# Designing a nanobody against mouse FKBP14

The target was the PPIase FKBP-type domain of mouse peptidyl-prolyl cis-trans isomerase FKBP14.

Target sequence: GDLMLVHYEGYLEKDGSLFHSTHKHNNGQPVWFTLGILEVLKGWDQGLKGMCVGEKRKLTVPPALGYGKEGKGKIPPESTLIFNIDLLEIR

Starting nanobody, numbered sequentially along the chain: EVQLVESGGGLVQPGRSLTLSCAASGSPIKYSFVGWYRQAPGKQRELVAAIKGGILLYADSVKGRFTISRDNAKNSIYLQMNSLRPEDTALYYCARQILRELVKTYWGQGTQVTVSS

Modelled complex:
Amino acid sequence: GDLMLVHYEGYLEKDGSLFHSTHKHNNGQPVWFTLGILEVLKGWDQGLKGMCVGEKRKLTVPPALGYGKEGKGKIPPESTLIFNIDLLEIR
Amino acid sequence: EVQLVESGGGLVQPGRSLTLSCAASGSPIKYSFVGWYRQAPGKQRELVAAIKGGILLYADSVKGRFTISRDNAKNSIYLQMNSLRPEDTALYYCARQILRELVKTYWGQGTQVTVSS
């Protein structure tokens, strides 16, 4: 239920390619979201529980907790995703 | 595709007021993170004010002077800027996060606010 502010980078596990970085692709701006209400990937809701301000956490998100069989944009179907997430603020 | 169209910028004297408007197309903004950022030449873009659910966020430098509001029926947000100062001079961007695709921000083209005597 907490409102979180994070920087993150997302990679495809298959080949290590970067599909998004808040530093590079978001004008250097972190993003806000509410944890635990399925606003974000299931892998984030599960993997970011208990995260503390200032913590950096690496998540490995299987397709079932990510974008599944359909994929999304640059993310192919059945992709495992790697996220590096830096928690900046909780409100 | 998501589009955000800002308006209301201009040249004003210090101490005066402006209202910025932003019309969003596509899905309703009611539950989204939406807000205003600004960027002065040579500086990083910074958050000015935002709405997420029942939570209002303001930069410390604008608290008490700026007010953000949302009109869900018009799918629009507004920024009332009072007691404007020269340091408020910047390109002001309307911004919206689309969470279910990727957690990233969509930006309008910006509206210029210049505060100068």

All structures and binding outcomes here were predicted by computation, and none came from an experiment.

## Round 1: Leu99Pro

Following Leu99Pro, the complex showed improved predicted binding. This CDR3 leucine had rested against target Glu39, which proline only grazed, but neighbouring binder Arg100 gained a backbone-to-backbone hydrogen bond with that glutamate. Proline restricts the backbone, so it may have helped by shaping the loop. This design became the parent, the best so far and the basis for the next substitution.

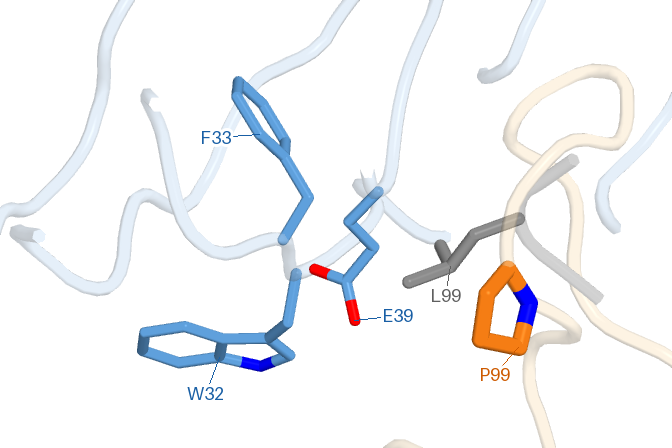
Leu99Pro, with the old side chain gray, the new one orange, and target Trp32, Phe33 and Glu39 blue. Only one of the repeated predictions is pictured each time, with dashes for its possible hydrogen bonds; only those that persist from model to model count as bonds in the text.

## Round 2: Gln97Trp

Gln97Trp was flagged as probably looser than the parent in the prediction. The CDR3 glutamine had touched target Val31 and Trp32 and hydrogen-bonded to the Trp32 backbone. Tryptophan lay against target Phe33, Glu39 and Val40 instead, apparently a poor exchange for that hold on the strand. Glutamine stayed.

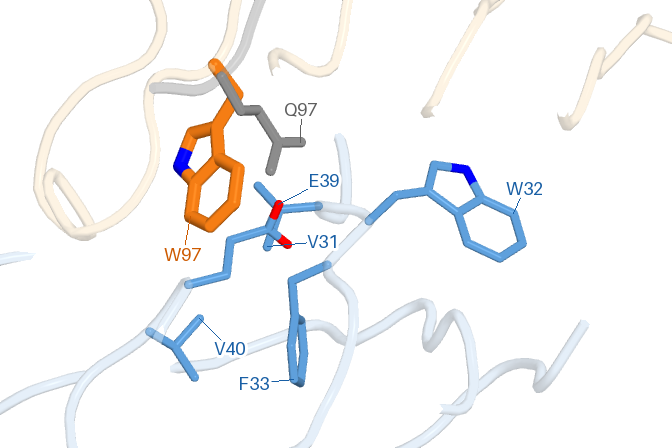
Gln97Trp beside target Val31, Trp32, Phe33, Glu39 and Val40.

## Round 3: Val103Ile

With Val103Ile, predicted affinity went up. This CDR3 residue kept its backbone hydrogen bond to target Tyr8 and its contacts with Val31 and Val40, and now also leaned on target Tyr8 and Trp44. One extra carbon probably filled this hydrophobic space better. The substitution was carried forward.

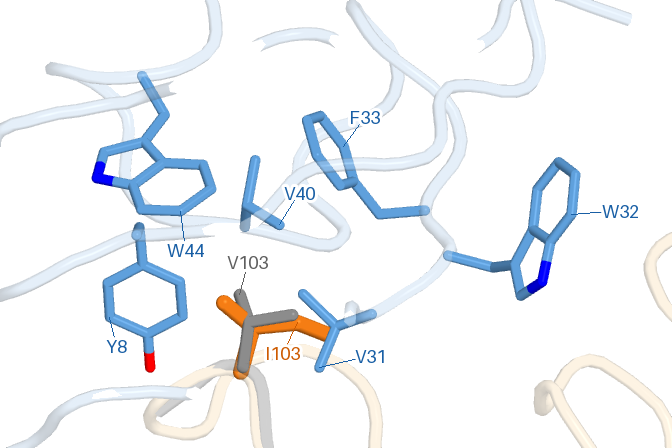
Val103Ile among target Tyr8, Val31, Val40 and Trp44.

## Round 4: Leu57Ile/Glu101Arg/Thr105Val

For Leu57Ile/Glu101Arg/Thr105Val, the direction of computed binding was upward. In CDR3, Glu101 had formed a salt bridge with target Lys72. Arginine instead lay along target Leu41 and Tyr67, with a backbone-to-backbone hydrogen bond to Leu41 and a further bond to the Gly66 backbone.

Binder Val105 touched target Asn26 without threonine's hydrogen bonds, while Ile57 in CDR2 still met target Trp32 and Arg91. The arginine's new bonds were a plausible cause, though this round could not separate the substitutions. All three entered the parent.

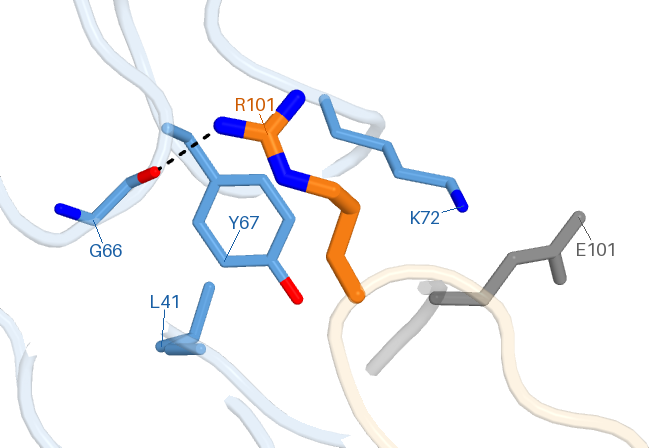
Glu101Arg with target Leu41, Gly66, Tyr67 and Lys72.

## Round 5: Phe33Ile/Ile55Val/Val105Leu

As for Phe33Ile/Ile55Val/Val105Leu, this nanobody was predicted to bind far more loosely. The smaller residues at binder positions 33 in CDR1 and 55 in CDR2 still reached target Trp32 and Leu3, respectively, and Leu105 added contact with target Gln29. However, binder Arg101 lost its hydrogen bonds to target Leu41 and Gly66, suggesting a costly shift in CDR3. The parent stood.

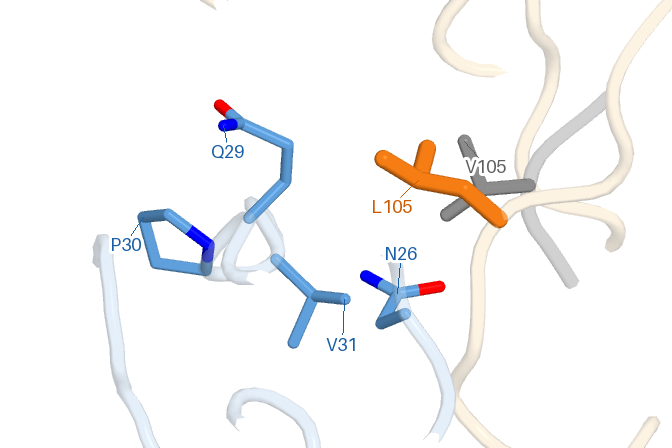
Val105Leu near target Asn26, Gln29, Pro30 and Val31.

## Round 6: Lys52Phe/Gln97Met/Leu102Val

Following Lys52Phe/Gln97Met/Leu102Val, modelled binding was severely impaired. The variant could not be placed reliably on the target, so we can only ask what the old residues had done. Lys52 in CDR2 had hydrogen-bonded to target Thr34 and formed a salt bridge with Glu39. Binder Gln97 had held the target Trp32 backbone, and Leu102 in CDR3 had nestled among target Tyr8, Val40, Leu41, Trp44 and Phe83. Disturbing any of these could have mattered, and the set was dropped.

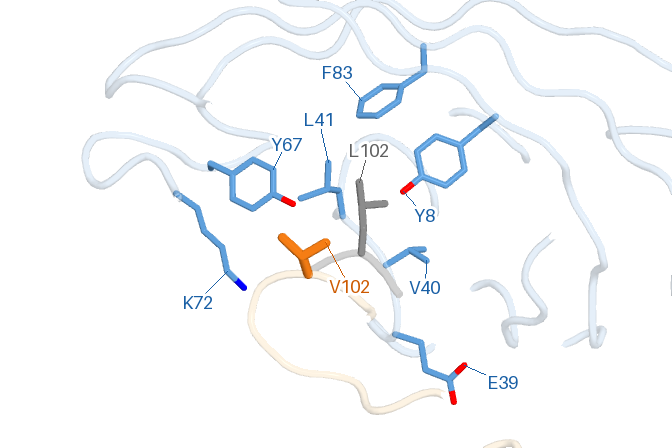
Leu102Val, with the variant overlaid on the parent's pose, among target Tyr8, Val40, Leu41 and Phe83.

## Round 7: Gln97Leu/Pro99Lys/Val105Gln

With Gln97Leu/Pro99Lys/Val105Gln, predicted affinity went sharply down. Binder Leu97, lacking a polar tip, lost the bond to the target Trp32 backbone, and Lys99 found no lasting partner. Binder Gln105 did hydrogen-bond to target Asn26 and touch Val31, but that apparently could not offset the changes earlier in the loop. None was kept.

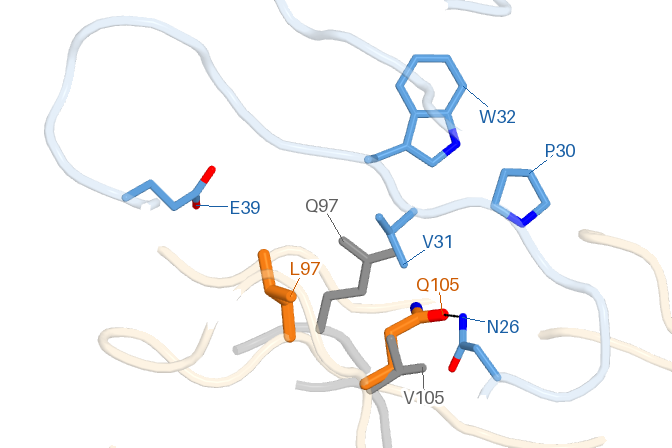
Val105Gln and Gln97Leu with target Asn26, Val31, Trp32 and Glu39.

## Round 8: Ser32Asn/Pro99Ser/Arg100Ile

For Ser32Asn/Pro99Ser/Arg100Ile, computed binding moved downward. Binder position 32, in CDR1, had no stable contact before or after. Ser99 still met target Glu39, but Ile100 lacked the backbone hydrogen bond that arginine had been making to target Lys72. That loss or a more flexible loop could have been responsible. The parent was retained.

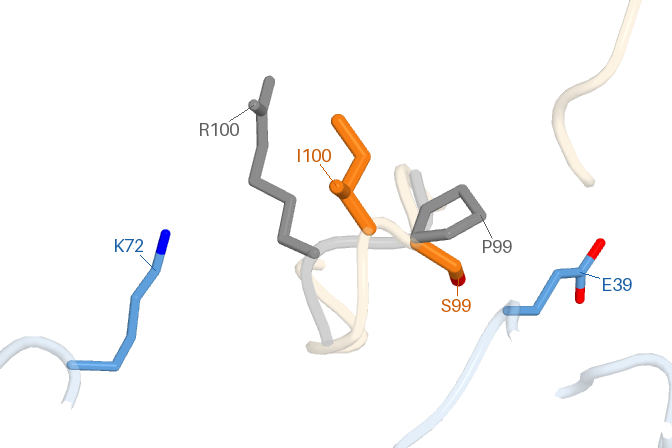
Pro99Ser and Arg100Ile beside target Glu39 and Lys72.

## Round 9: Ile55Arg/Ile57Arg/Arg101Tyr

The Ile55Arg/Ile57Arg/Arg101Tyr nanobody was expected to bind much more loosely. Binder Arg55 gave up the hydrophobic contact with target Leu3. Arg57 formed a salt bridge with target Glu89 but sat near the positive charge of target Arg91. Binder Tyr101 kept only target Tyr67, losing Leu41 and Gly66. Each substitution had a plausible cost, and all were discarded.

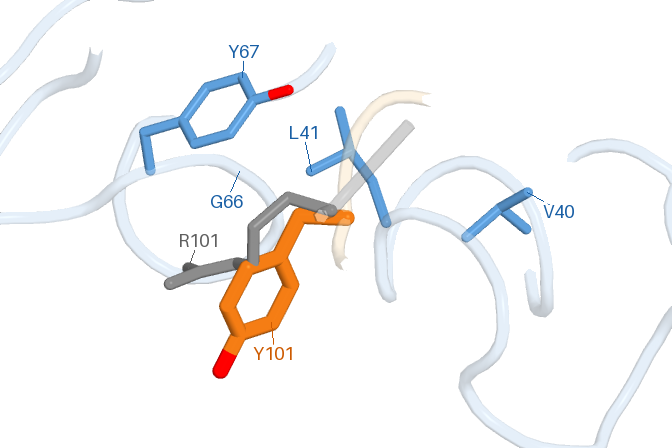
Arg101Tyr with target Val40, Leu41, Gly66 and Tyr67.

## Round 10: Val34Met/Gln97Glu/Lys104Glu

Turning to Val34Met/Gln97Glu/Lys104Glu, this binder was predicted to hold the target more tightly. Lys104 in CDR3 had lacked a regular partner, whereas glutamate formed a salt bridge with target Lys72. Binder Glu97 preserved glutamine's contacts, including the bond to the target Trp32 backbone, and position 34 in CDR1 stayed out of the interface. The charge reversal offered the simplest explanation, though it was not tested alone. All three were carried forward.

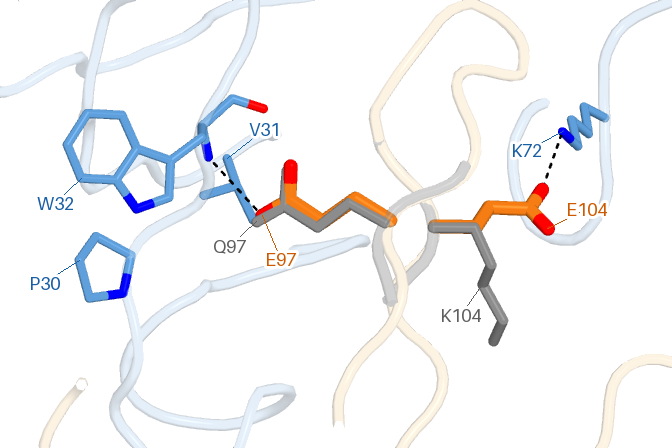
Gln97Glu and Lys104Glu with target Val31, Trp32 and Lys72.

## Round 11: Ile103Phe

Following Ile103Phe, the complex showed greatly impaired predicted binding. In this parent, isoleucine touched target Val31, Phe33 and Val40, and phenylalanine added Tyr8 and Trp44. But look at the neighbours: binder Arg101 and Leu102 both lost packing against target Leu41, and Leu102 left target Trp44 while gaining Phe19 and Tyr67. The ring probably crowded the loop out of position. Isoleucine stayed.

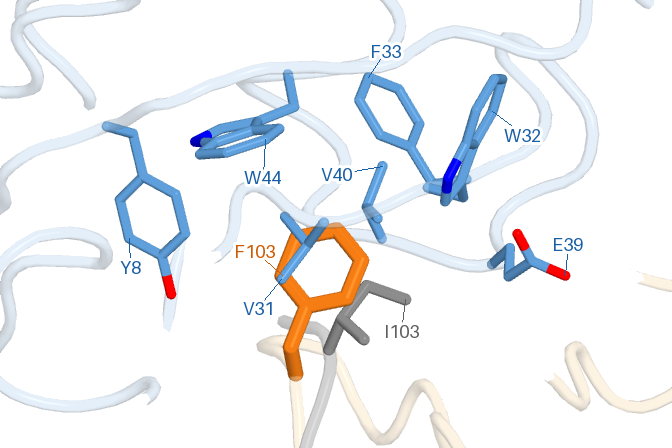
Ile103Phe among target Tyr8, Val31, Phe33, Val40 and Trp44.

## Round 12: Arg101Phe

The prediction flagged Arg101Phe as probably looser than the parent. Phenylalanine kept the contact with target Tyr67 but lost those with Leu41 and Gly66, hydrogen bonds included. As with tyrosine earlier, a ring seemed unable to replace arginine's flexible stem and hydrogen-bonding tip. Arginine was retained.

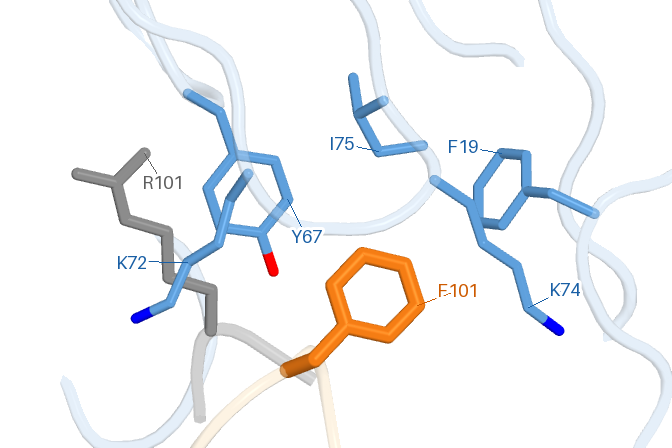
Arg101Phe, with the parent overlaid on the new pose, near target Phe19, Tyr67, Lys72 and Ile75.

## Round 13: Glu97Thr

With Glu97Thr, computed affinity fell steeply. Threonine only brushed target Trp32, losing both the bond to its backbone and the contact with target Val31. Polarity alone was apparently insufficient without the length to reach the strand. Glutamate stayed.

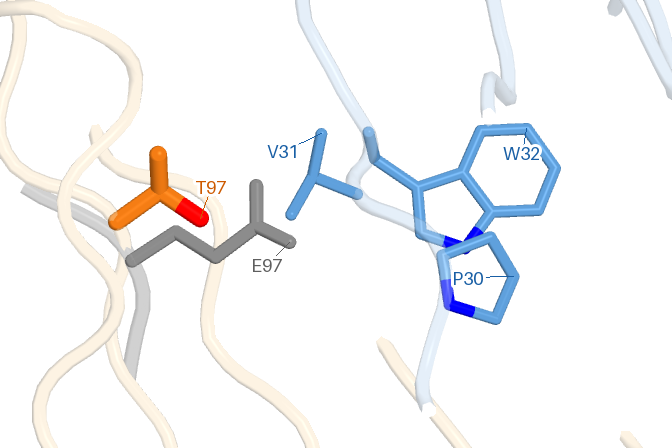
Glu97Thr beside target Pro30, Val31 and Trp32.

## Round 14: Arg100Tyr/Arg101Tyr/Val105Arg

For Arg100Tyr/Arg101Tyr/Val105Arg, the direction of predicted binding was strongly downward. Both tyrosines made only glancing contacts, and the arginines' hydrogen bonds to target Lys72, Leu41 and Gly66 disappeared. Binder Arg105 stayed against target Asn26 and bonded to the Pro30 backbone, seemingly too little compensation. The parent stood.

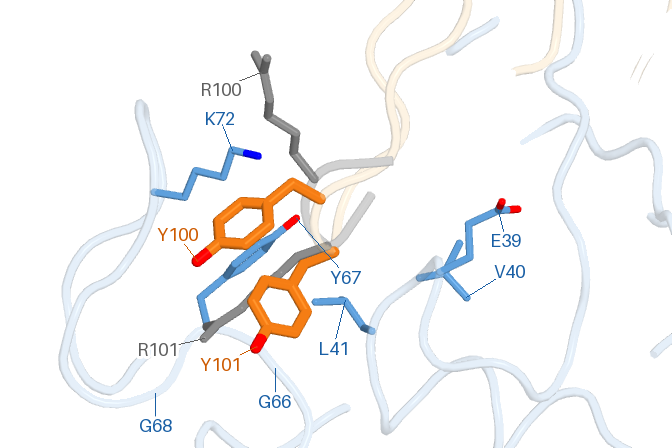
Arg101Tyr and Arg100Tyr with target Glu39, Leu41, Gly66, Tyr67 and Lys72.

## Round 15: Phe33Met

As for Phe33Met, the nanobody was predicted to bind much like the parent. Methionine lay against target Trp32, as the CDR1 phenylalanine had, suggesting that a flexible hydrophobic chain could serve there about as well as a ring. Phenylalanine remained in the parent.

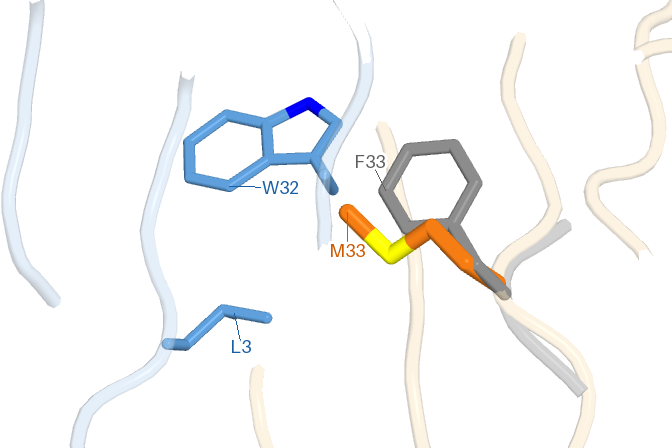
Binder Phe33Met beside target Leu3 and Trp32.

## Round 16: Ile57Leu

Following Ile57Leu, modelled binding was essentially unchanged. Isoleucine by now touched only target Trp32, and restoring the original leucine added target Arg91 without evident benefit. The two isomers looked interchangeable, which suggested that this position had contributed little to the gain in round 4. Isoleucine stayed.

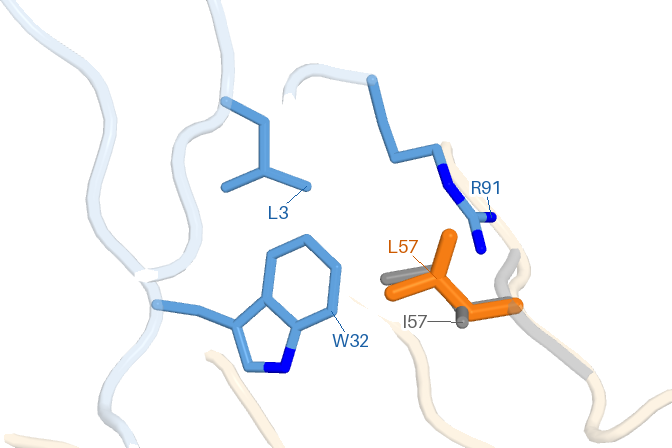
Ile57Leu with target Leu3, Trp32 and Arg91.

## Round 17: Ile57Trp

Ile57Trp came up in the prediction as probably looser than the parent. Tryptophan hydrogen-bonded to target Glu89 and leaned on Arg91, but gave up isoleucine's contact with target Trp32. The large ring may not have fitted where the smaller aliphatic residues sat, and it was not kept.

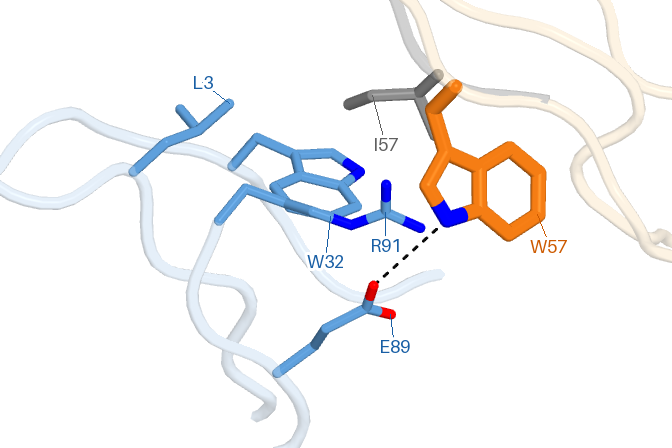
Ile57Trp near target Trp32, Glu89 and Arg91.

## Round 18: Pro99Gln

With Pro99Gln, expected affinity dropped sharply. Both residues touched target Glu39, so the local contacts did not explain the result. Further along the loop, binder Leu102 traded target Tyr8 for Tyr67, consistent with the idea that proline had been holding CDR3 in shape. Proline stayed.

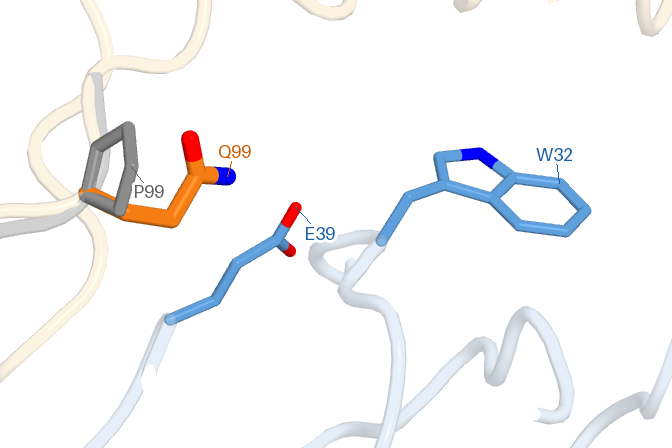
Pro99Gln beside target Trp32 and Glu39.

## Round 19: Gly53Asn/Arg100Asn/Val105Thr

For Gly53Asn/Arg100Asn/Val105Thr, computed binding moved far downward. Asn53 in CDR2 only skimmed target Thr34, and binder Asn100 touched target Lys72 without the earlier backbone bond. Binder Thr105 regained hydrogen bonds to target Asn26. Elsewhere, binder Lys52, Glu104 and Trp107 lost their polar links to target Thr34, Lys72 and Asn26, respectively, which may have outweighed that gain. The set was discarded.

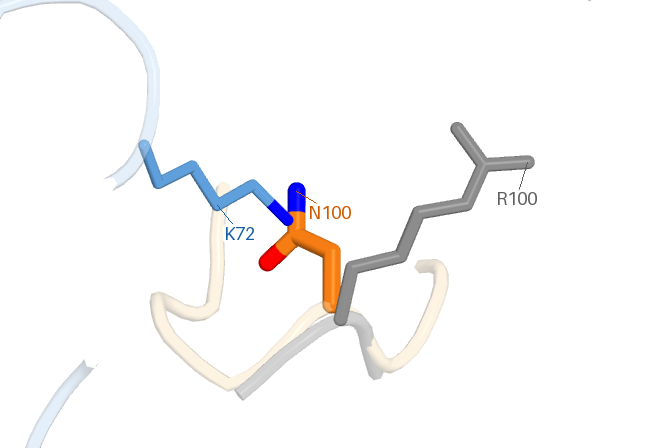
Arg100Asn beside target Lys72.

## The final design

The overall best was the parent from round 10, predicted to bind far better than the starting nanobody. It carried Val34Met/Leu57Ile/Gln97Glu/Leu99Pro/Glu101Arg/Val103Ile/Lys104Glu/Thr105Val, and its interface was modelled with confidence.

Final sequence: EVQLVESGGGLVQPGRSLTLSCAASGSPIKYSFMGWYRQAPGKQRELVAAIKGGILIYADSVKGRFTISRDNAKNSIYLQMNSLRPEDTALYYCAREIPRRLIEVYWGQGTQVTVSS

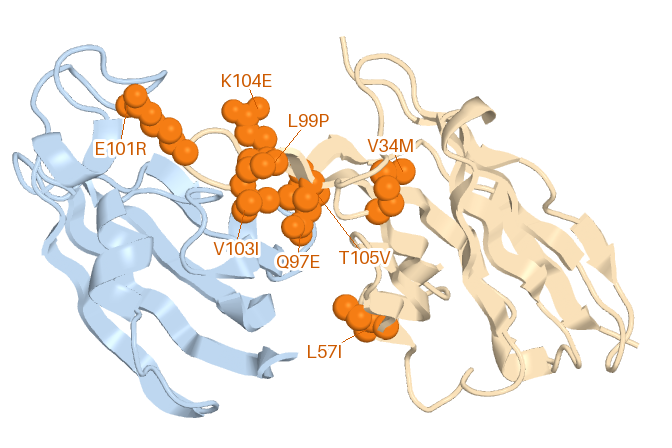
The whole final complex, with the target pale blue, the binder pale orange, and side chains that differ from the start as orange spheres.

## What this target wanted from a binder

The predictions favored an interface carried mainly by CDR3. At binder position 97, they preferred glutamate or glutamine, long and polar enough to bond to the target Trp32 backbone. They favored proline at 99, probably for loop shape, and arginine at 101, against target Leu41, Gly66 and Tyr67. Medium-sized aliphatic residues, binder Leu102 and Ile103, suited the hydrophobic pocket around target Tyr8, Val40 and Trp44. Binder Arg100 and an acidic Glu104 both engaged target Lys72, although neither position was varied alone.

Outside that loop, the predictions favored keeping hydrophobic cover on target Trp32, with phenylalanine or methionine at binder position 33 and isoleucine or leucine at 57. The best design also retained binder Ile55 against target Leu3, binder Lys52 against target Thr34 and Glu39, and framework contacts with the target loop around Gln29.

The things to avoid, by these predictions, were aromatic rings at binder positions 97, 101 and 103, tryptophan at 57, a short side chain at 97, and the loss of Pro99. New contacts at one residue were often a poor bargain when its neighbours lost theirs.